User: The target is a bacterial transcriptional regulator of the GntR family.

Target sequence: MLSLRISASSGVPVYLQLEQQIKQAIASGVLHAGDPLPSTRRTAADLRINPNTVARAFQNLEREGIIRTVPGGGTFVASLTALGPGLLKAEKLRRLRPHVAQLAVEASQLRLSSADLHKLLDSELQELEQSRRTHASPSSEDPAGNP

Starting minibinder: SEEAEELFEKVRKVFEFLLSRAYSIVFRGKHPPKMRLMMLEFLKEEMKLAYRIAKRAAREKGDPELERRIEELFRRALRRMEELIREFRRRNRR

Modelled complex:
């Protein structure tokens, strides 16, 4: 079940907190493709924050193809697999490229080696996979064949 | 042709994934019926989007047989999706 939490004192802009938590819920298996999200207005009311801030977060997520708002209303988790698997590896890599480029610049400024970056990335991916197993195991039903 | 078979198999897995989600919504869904119908219609639109992407990829490869196979796969998957939606409407209209 999706649970959103906003910290005004965290130093992270509120819209980024929302984006990150929704992405985390999808990546960890708490949210699945086709699941609805609360409306912008409902989310803002529940969290007692400016509706424009929620709208900004949702707009950014939709631009990235992570969620989609349909005619007639409603916002839903998009199916990333609907982008196709084989040809879309290049497309997926293109979408990730700006983030990796930023990481590479920051790593250079911190004088981190390629080995340091690979180790860090592997650790983060391992933690995410462990979270997916926890959320998938109790009663969640993933596509056939997923662990 | 090995590349073509790989694309076809991946497309098939995407459609089966969408149908599996739809099945879960129809028979094990916990949202109210109106929301579940909206979720099902959304998944149908996702299937159509996936088809358009796959068809474009097949055309770019210049493989008309692959394009025909993908279209047939899509038609069967869409029929199954629409049957699930009709079953859902029947069970929730009485």

All structures and binding outcomes here are computed predictions, not measurements. What would you expect Glu60→Asp in the binder to do to binding, if anything?

Reply: Probably nothing. The binder shifts its placement, but neither acidic side chain holds a steady target contact from this spot on helix 2. The starting design remains our reference.

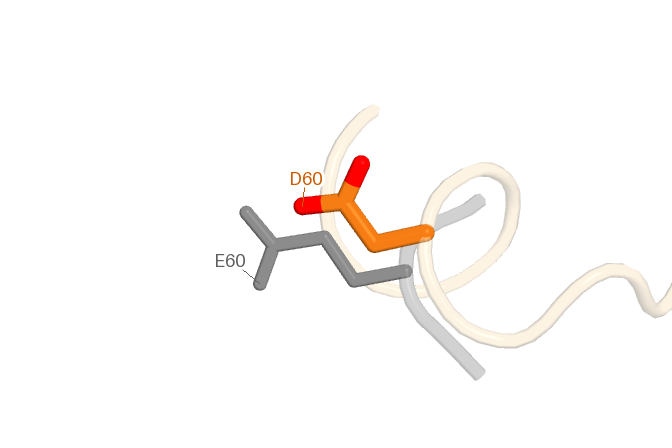
Glu60→Asp, with the old side chain gray and the new one orange; target residues, blue in close-ups, are too distant to appear. These views use one predicted model apiece and draw its polar contacts as dashes; a bond that most other predictions lack is treated as absent in the text.

User: Does the Arg21→His design bind more or less tightly than the reference?

Reply: Less tightly, by prediction, so we keep arginine. From helix 1, both residues rest against target His32 and hydrogen-bond to the Ala33 backbone. However, arginine's salt bridge to target Asp35 becomes a hydrogen bond. Losing that charge pairing is a likely cost, although the binder also shifts and other contacts change.

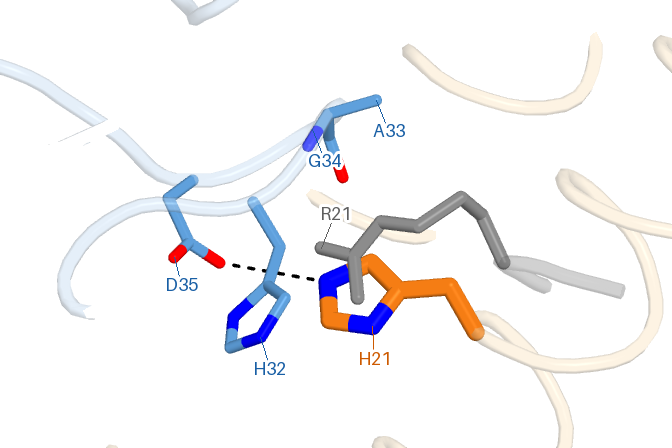
Arg21→His beside target His32, Ala33, Gly34 and Asp35.

User: Arg56→His: good idea or bad idea for binding?

Reply: Neither, really. Predicted binding holds steady, and the reference stays. Arg56, on helix 2, has no steady partner, whereas histidine hydrogen-bonds to target Glu91 and Arg94 in a shifted complex. The contacts don't explain why this brings no gain.

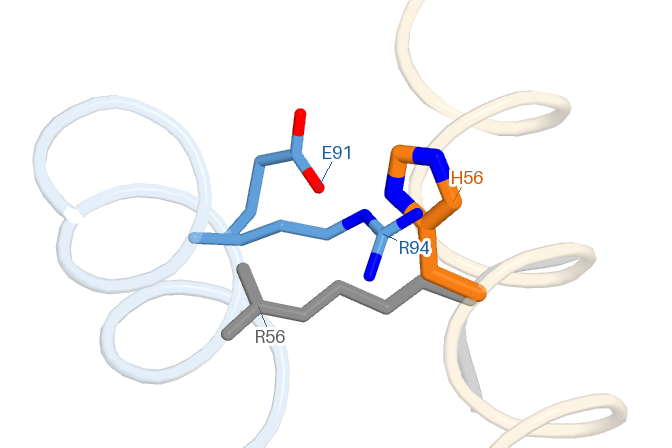
Arg56→His near target Glu91 and Arg94, with the old binder laid onto the new pose.

User: How would binding shift with Ser20→Gly, Met39→Glu, Phe42→Tyr and Leu43→Met together?

Reply: It would likely weaken greatly, so none is kept. On helix 2, Phe42 nestles among target Gly34, Arg68, Val70, Phe76, Val77 and Ala78; tyrosine retains only Gly34, Val70 and Phe76. Binder Glu39 loses methionine's contact with target Phe76, Met43 still meets target Gly34, and Gly20 gives up only a faint contact. Added polarity may suit this largely nonpolar patch poorly, but no mutation can be singled out.

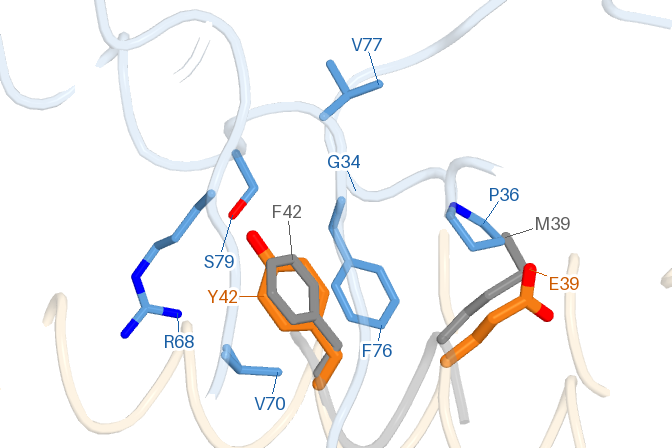
Phe42→Tyr and Met39→Glu among target residues including Pro36, Val70 and Phe76.

User: Tell me plainly whether Arg21→Met with Ala57→Leu helps or harms binding.

Reply: It harms predicted binding severely, and the reference stands. Binder Met21 touches target Ala33 but loses the backbone hydrogen bond, the His32 contact and the Asp35 salt bridge. Binder position 57 has no steady partner either way. The lost polar bonds are a plausible cause, though the bulkier leucine could contribute.

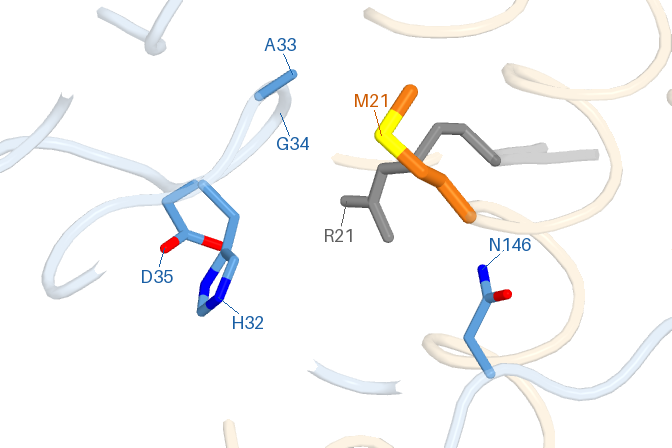
Arg21→Met beside target residues including His32, Ala33 and Asp35.

User: What would you expect Glu46→Lys to do to binding strength?

Reply: Probably weaken it drastically, so glutamate stays. From helix 2, Glu46 forms a salt bridge with target Arg68 and a hydrogen bond to the Ser79 backbone. With lysine, the binder cannot be placed reliably. Presumably its positive charge repels Arg68, and it cannot accept a hydrogen bond as glutamate does.

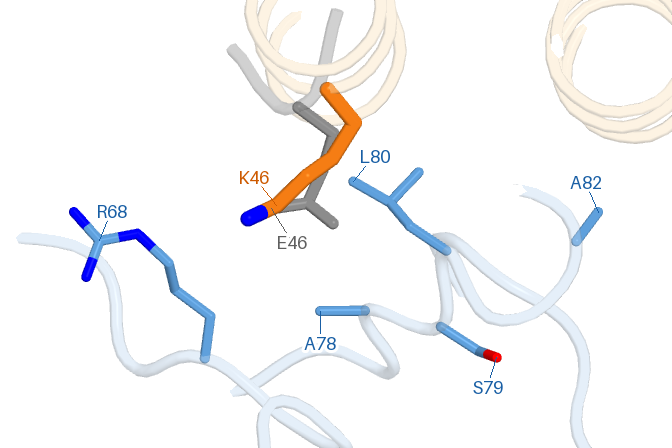
Glu46→Lys near target residues including Arg68 and Ser79.

User: Does a design with Leu49→Met and Arg52→Glu bind less or more tightly than the reference?

Reply: More tightly, the predictions say, and it becomes the reference. On helix 2, Leu49 only grazes target Arg68 and Ala82, while the flexible methionine settles against Arg68 and Leu80. As the binder shifts, its Val14 trades target Thr81 for Leu83. Better packing may explain the gain, but the charge reversal at binder position 52 could matter even without a steady contact.

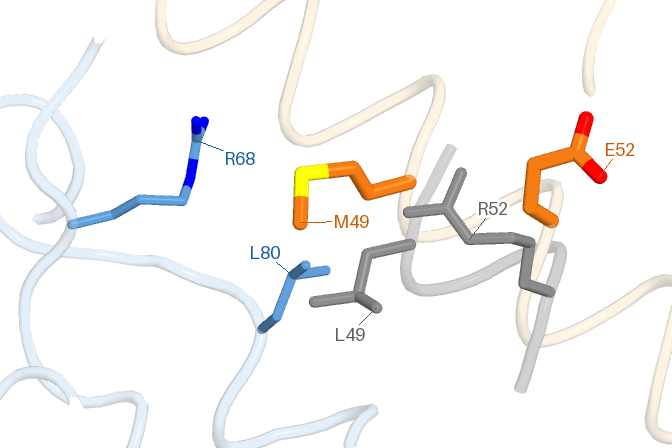
Leu49→Met and Arg52→Glu with target Arg68 and Leu80.

User: Is Phe17→His a good or bad idea for binding?

Reply: Neither; modelled affinity is about level, so the reference is unchanged. Phe17, on helix 1, leans on target Ala33, which histidine only brushes. Binder Leu43 picks up a contact with that alanine, perhaps compensating.

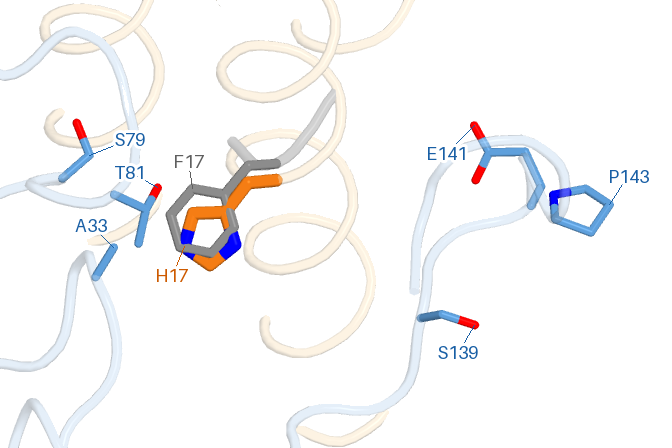
Phe17→His near target residues including Ala33, Ser79 and Thr81.

User: How would binding change if the binder took on Leu7→Met?

Reply: It would probably not change, and leucine stays. Neither hydrophobic side chain engages the target steadily from this helix 1 position, so there seems little to gain or lose.

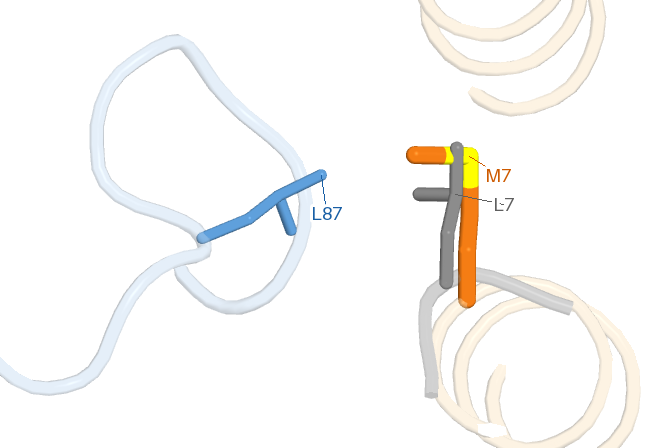
Leu7→Met with target Leu87.

User: Do Lys13→Leu, Arg21→Glu, Ser24→Ala and Phe42→Glu together help or harm?

Reply: They harm expected binding greatly, and all are dropped. No trustworthy arrangement emerges, so only the old contacts offer clues. Binder Lys13 and Ser24 have little or no target contact. Glu21, however, would face the like charge of target Asp35, and Glu42 would put a charge where an aromatic ring fits against target Val70 and Phe76. Either could be costly.

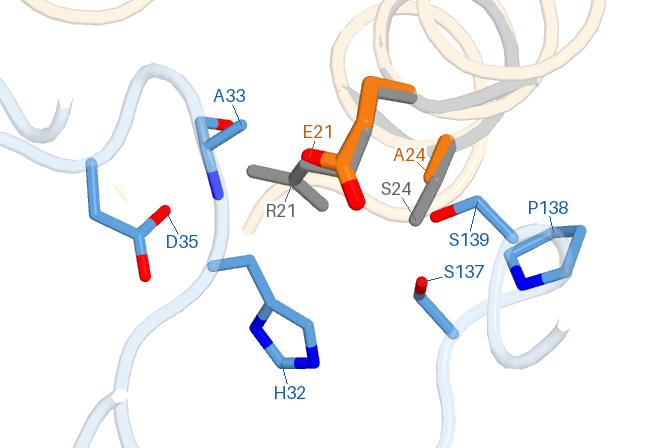
Arg21→Glu and Ser24→Ala laid onto the earlier pose, near target residues including Asp35 and Ser137.

User: What do you expect from Met38→Gln, Phe42→Tyr, Leu43→Ile and Glu46→Phe?

Reply: Probably much weaker binding, so the reference holds. The new complex is too uncertain to read. In the reference, binder Met38 and Phe42 meet target Phe76, Leu43 meets target Gly34, and Glu46 bonds to target Arg68 and Ser79. The mutations add polarity to the nonpolar cluster and remove a charge pairing, which may together spoil the fit.

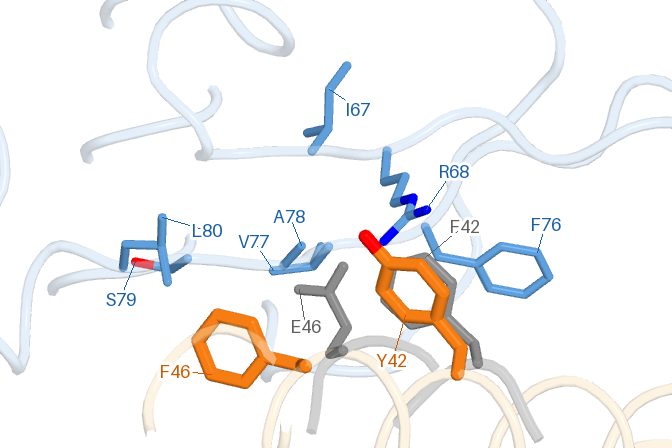
Phe42→Tyr and Glu46→Phe near target residues including Arg68, Phe76 and Ser79.

User: With Ser20→Gly, Arg21→Gln, Ser24→Thr and Glu45→His, is binding tighter or looser?

Reply: Far looser, as modelled, so none carries forward. Binder Gln21 keeps the hydrogen bond to target Ala33 but loses His32 and Asp35. Gly20 loses serine's bond to the target Ser139 backbone and may destabilize helix 1. Binder positions 24 and 45 make marginal contact at most. The missing salt bridge again fits the outcome, without being isolated here.

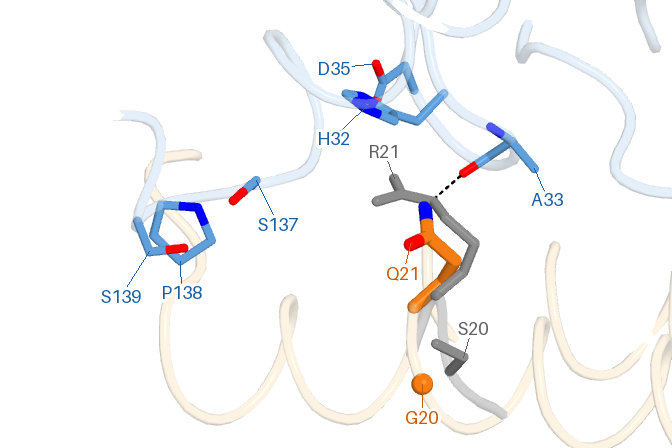
Arg21→Gln and Ser20→Gly near target residues including Ala33, Asp35 and Ser139.

User: Ser20→Arg: good or bad for binding?

Reply: Neither, as computed affinity hardly moves, and we keep the reference. Arginine gives up the hydrogen bond to target Ser139 and merely skims Ser139, Ser140 and Pro147. That bond to the target's tail therefore looks dispensable.

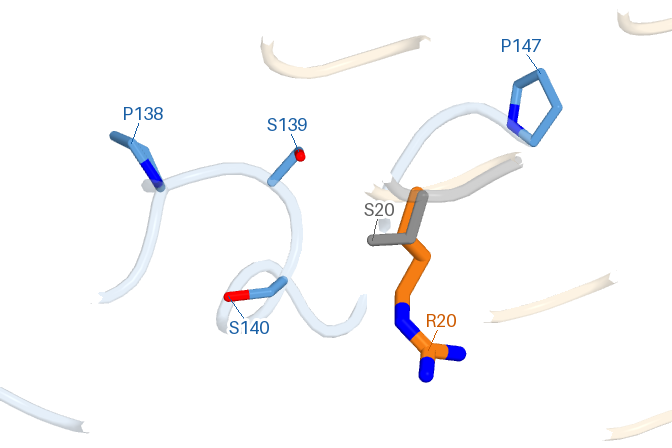
Ser20→Arg with target Pro138, Ser139, Ser140 and Pro147.

User: How would binding respond to Met35→Trp and Met39→Asn?

Reply: It would likely fall sharply, so both methionines stay. From helix 2 they cover target Pro36 and Phe76, with Met39 also reaching target Gly34. The mutant finds no dependable position. Tryptophan may be too bulky, or asparagine too short and polar, but their effects cannot be separated.

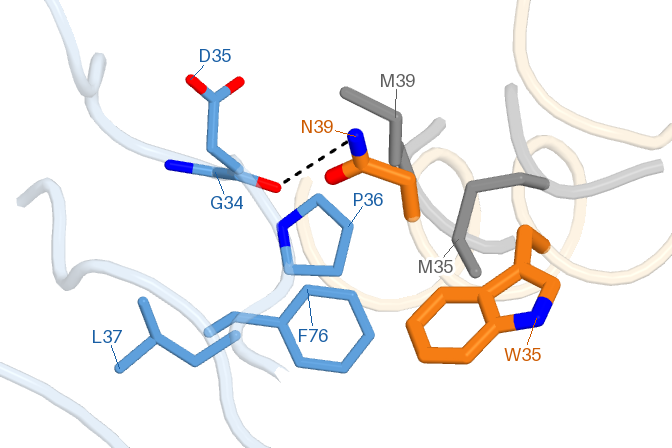
Met39→Asn and Met35→Trp near target residues including Gly34, Pro36 and Phe76.

User: Plainly, does Phe17→Met help or harm?

Reply: It helps predicted binding, and this design becomes the reference. Methionine keeps the contact with target Ala33 and adds Ser79, while binder Leu43 also reaches Ala33. Histidine brings that same Leu43 contact without a gain, so the benefit may lie in how a flexible, nonpolar chain fits here.

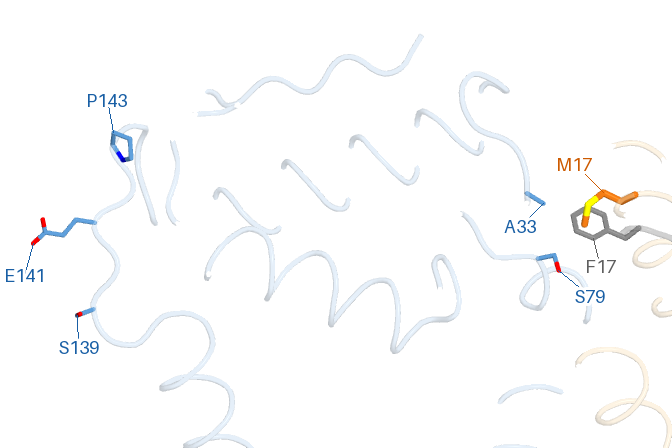
Phe17→Met near target residues including Ala33 and Ser79.

User: What would Leu7→Ile, His31→Tyr, Arg56→His and Glu60→Asp do to binding, if anything?

Reply: Probably strengthen it, and all four join the reference. Binder Ile7 sits against target Leu87, which leucine only grazes, and Tyr31 keeps the binder loop's contact with target Pro36. In the outgoing reference, Arg56 and Glu60 form salt bridges with target Glu91 and Arg94, respectively. His56 hydrogen-bonds to Glu91 instead and still lies against Arg94, while Asp60 preserves its bridge. Binder Met17 loses target Ser79. The mutations at 56 and 60 are each neutral in the starting design, but the context differs, so the credit stays with the group.

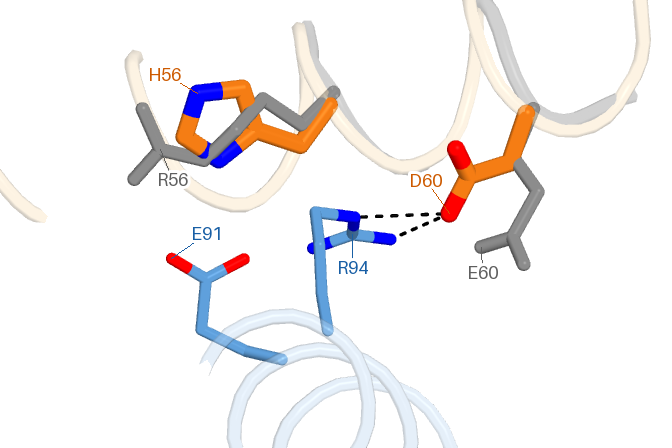
Arg56→His and Glu60→Asp with target Glu91 and Arg94.

User: Does the Val14→Thr design bind more or less tightly than the reference?

Reply: Less tightly, by prediction, so valine stays. From helix 1, Val14 contacts target Ala82 and Leu83; threonine holds only Leu83, although binder Met17 regains target Ser79. Threonine swaps a methyl group for a hydroxyl, which probably suits this nonpolar surface less well.

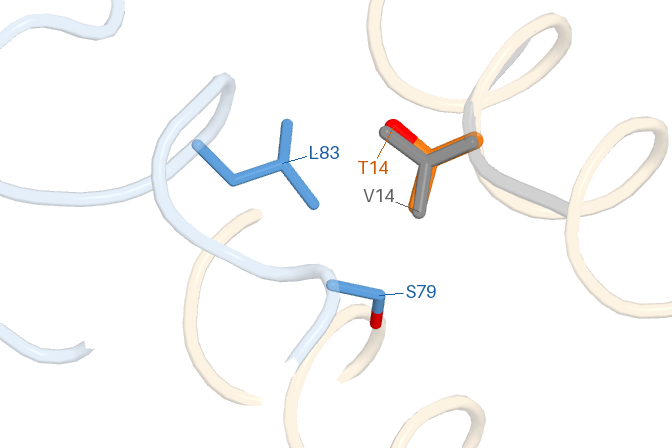
Val14→Thr near target Ser79 and Leu83, with the old binder laid onto the new pose.

User: Which design is best overall?

Reply: The current reference, carrying Leu7→Ile, Phe17→Met, His31→Tyr, Leu49→Met, Arg52→Glu, Arg56→His and Glu60→Asp. It is predicted to bind far better than the start, with a confidently modelled interface.

Its sequence: SEEAEEIFEKVRKVFEMLLSRAYSIVFRGKYPPKMRLMMLEFLKEEMKMAYEIAKHAARDKGDPELERRIEELFRRALRRMEELIREFRRRNRR

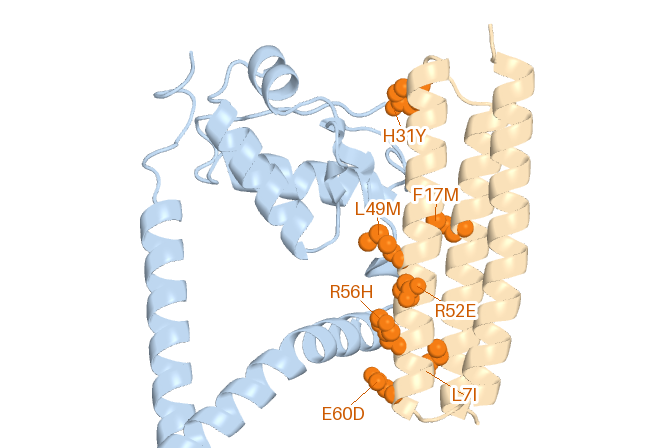
The final complex, with the target pale blue, the binder pale orange and side chains that differ from the start as orange spheres.

User: What does this target want from a binder?

Reply: The predictions favor a hydrophobic core flanked by matched charges. Binder Met35, Met38, Met39, Phe42 and Leu43 cover the target patch around Gly34, Pro36, Val70 and Phe76. Beside them, binder Arg21 pairs with target Asp35, and binder Glu46 with target Arg68 and Ser79.

Around that core, they favor nonpolar binder residues: valine at 14 against target Ala82 and Leu83, and methionine at 17 against target Ala33. Binder Met49 against target Leu80, Ile7 against target Leu87, Tyr31 against target Pro36, and the polar His56 and Asp60 facing target Glu91 and Arg94 show gains only in combinations.

They argue against replacing binder Arg21, reversing the charge at 46 or putting a hydroxyl at 14. Polar or bulkier residues in the core, even tyrosine at 42, also look best avoided, though that evidence comes from grouped mutations.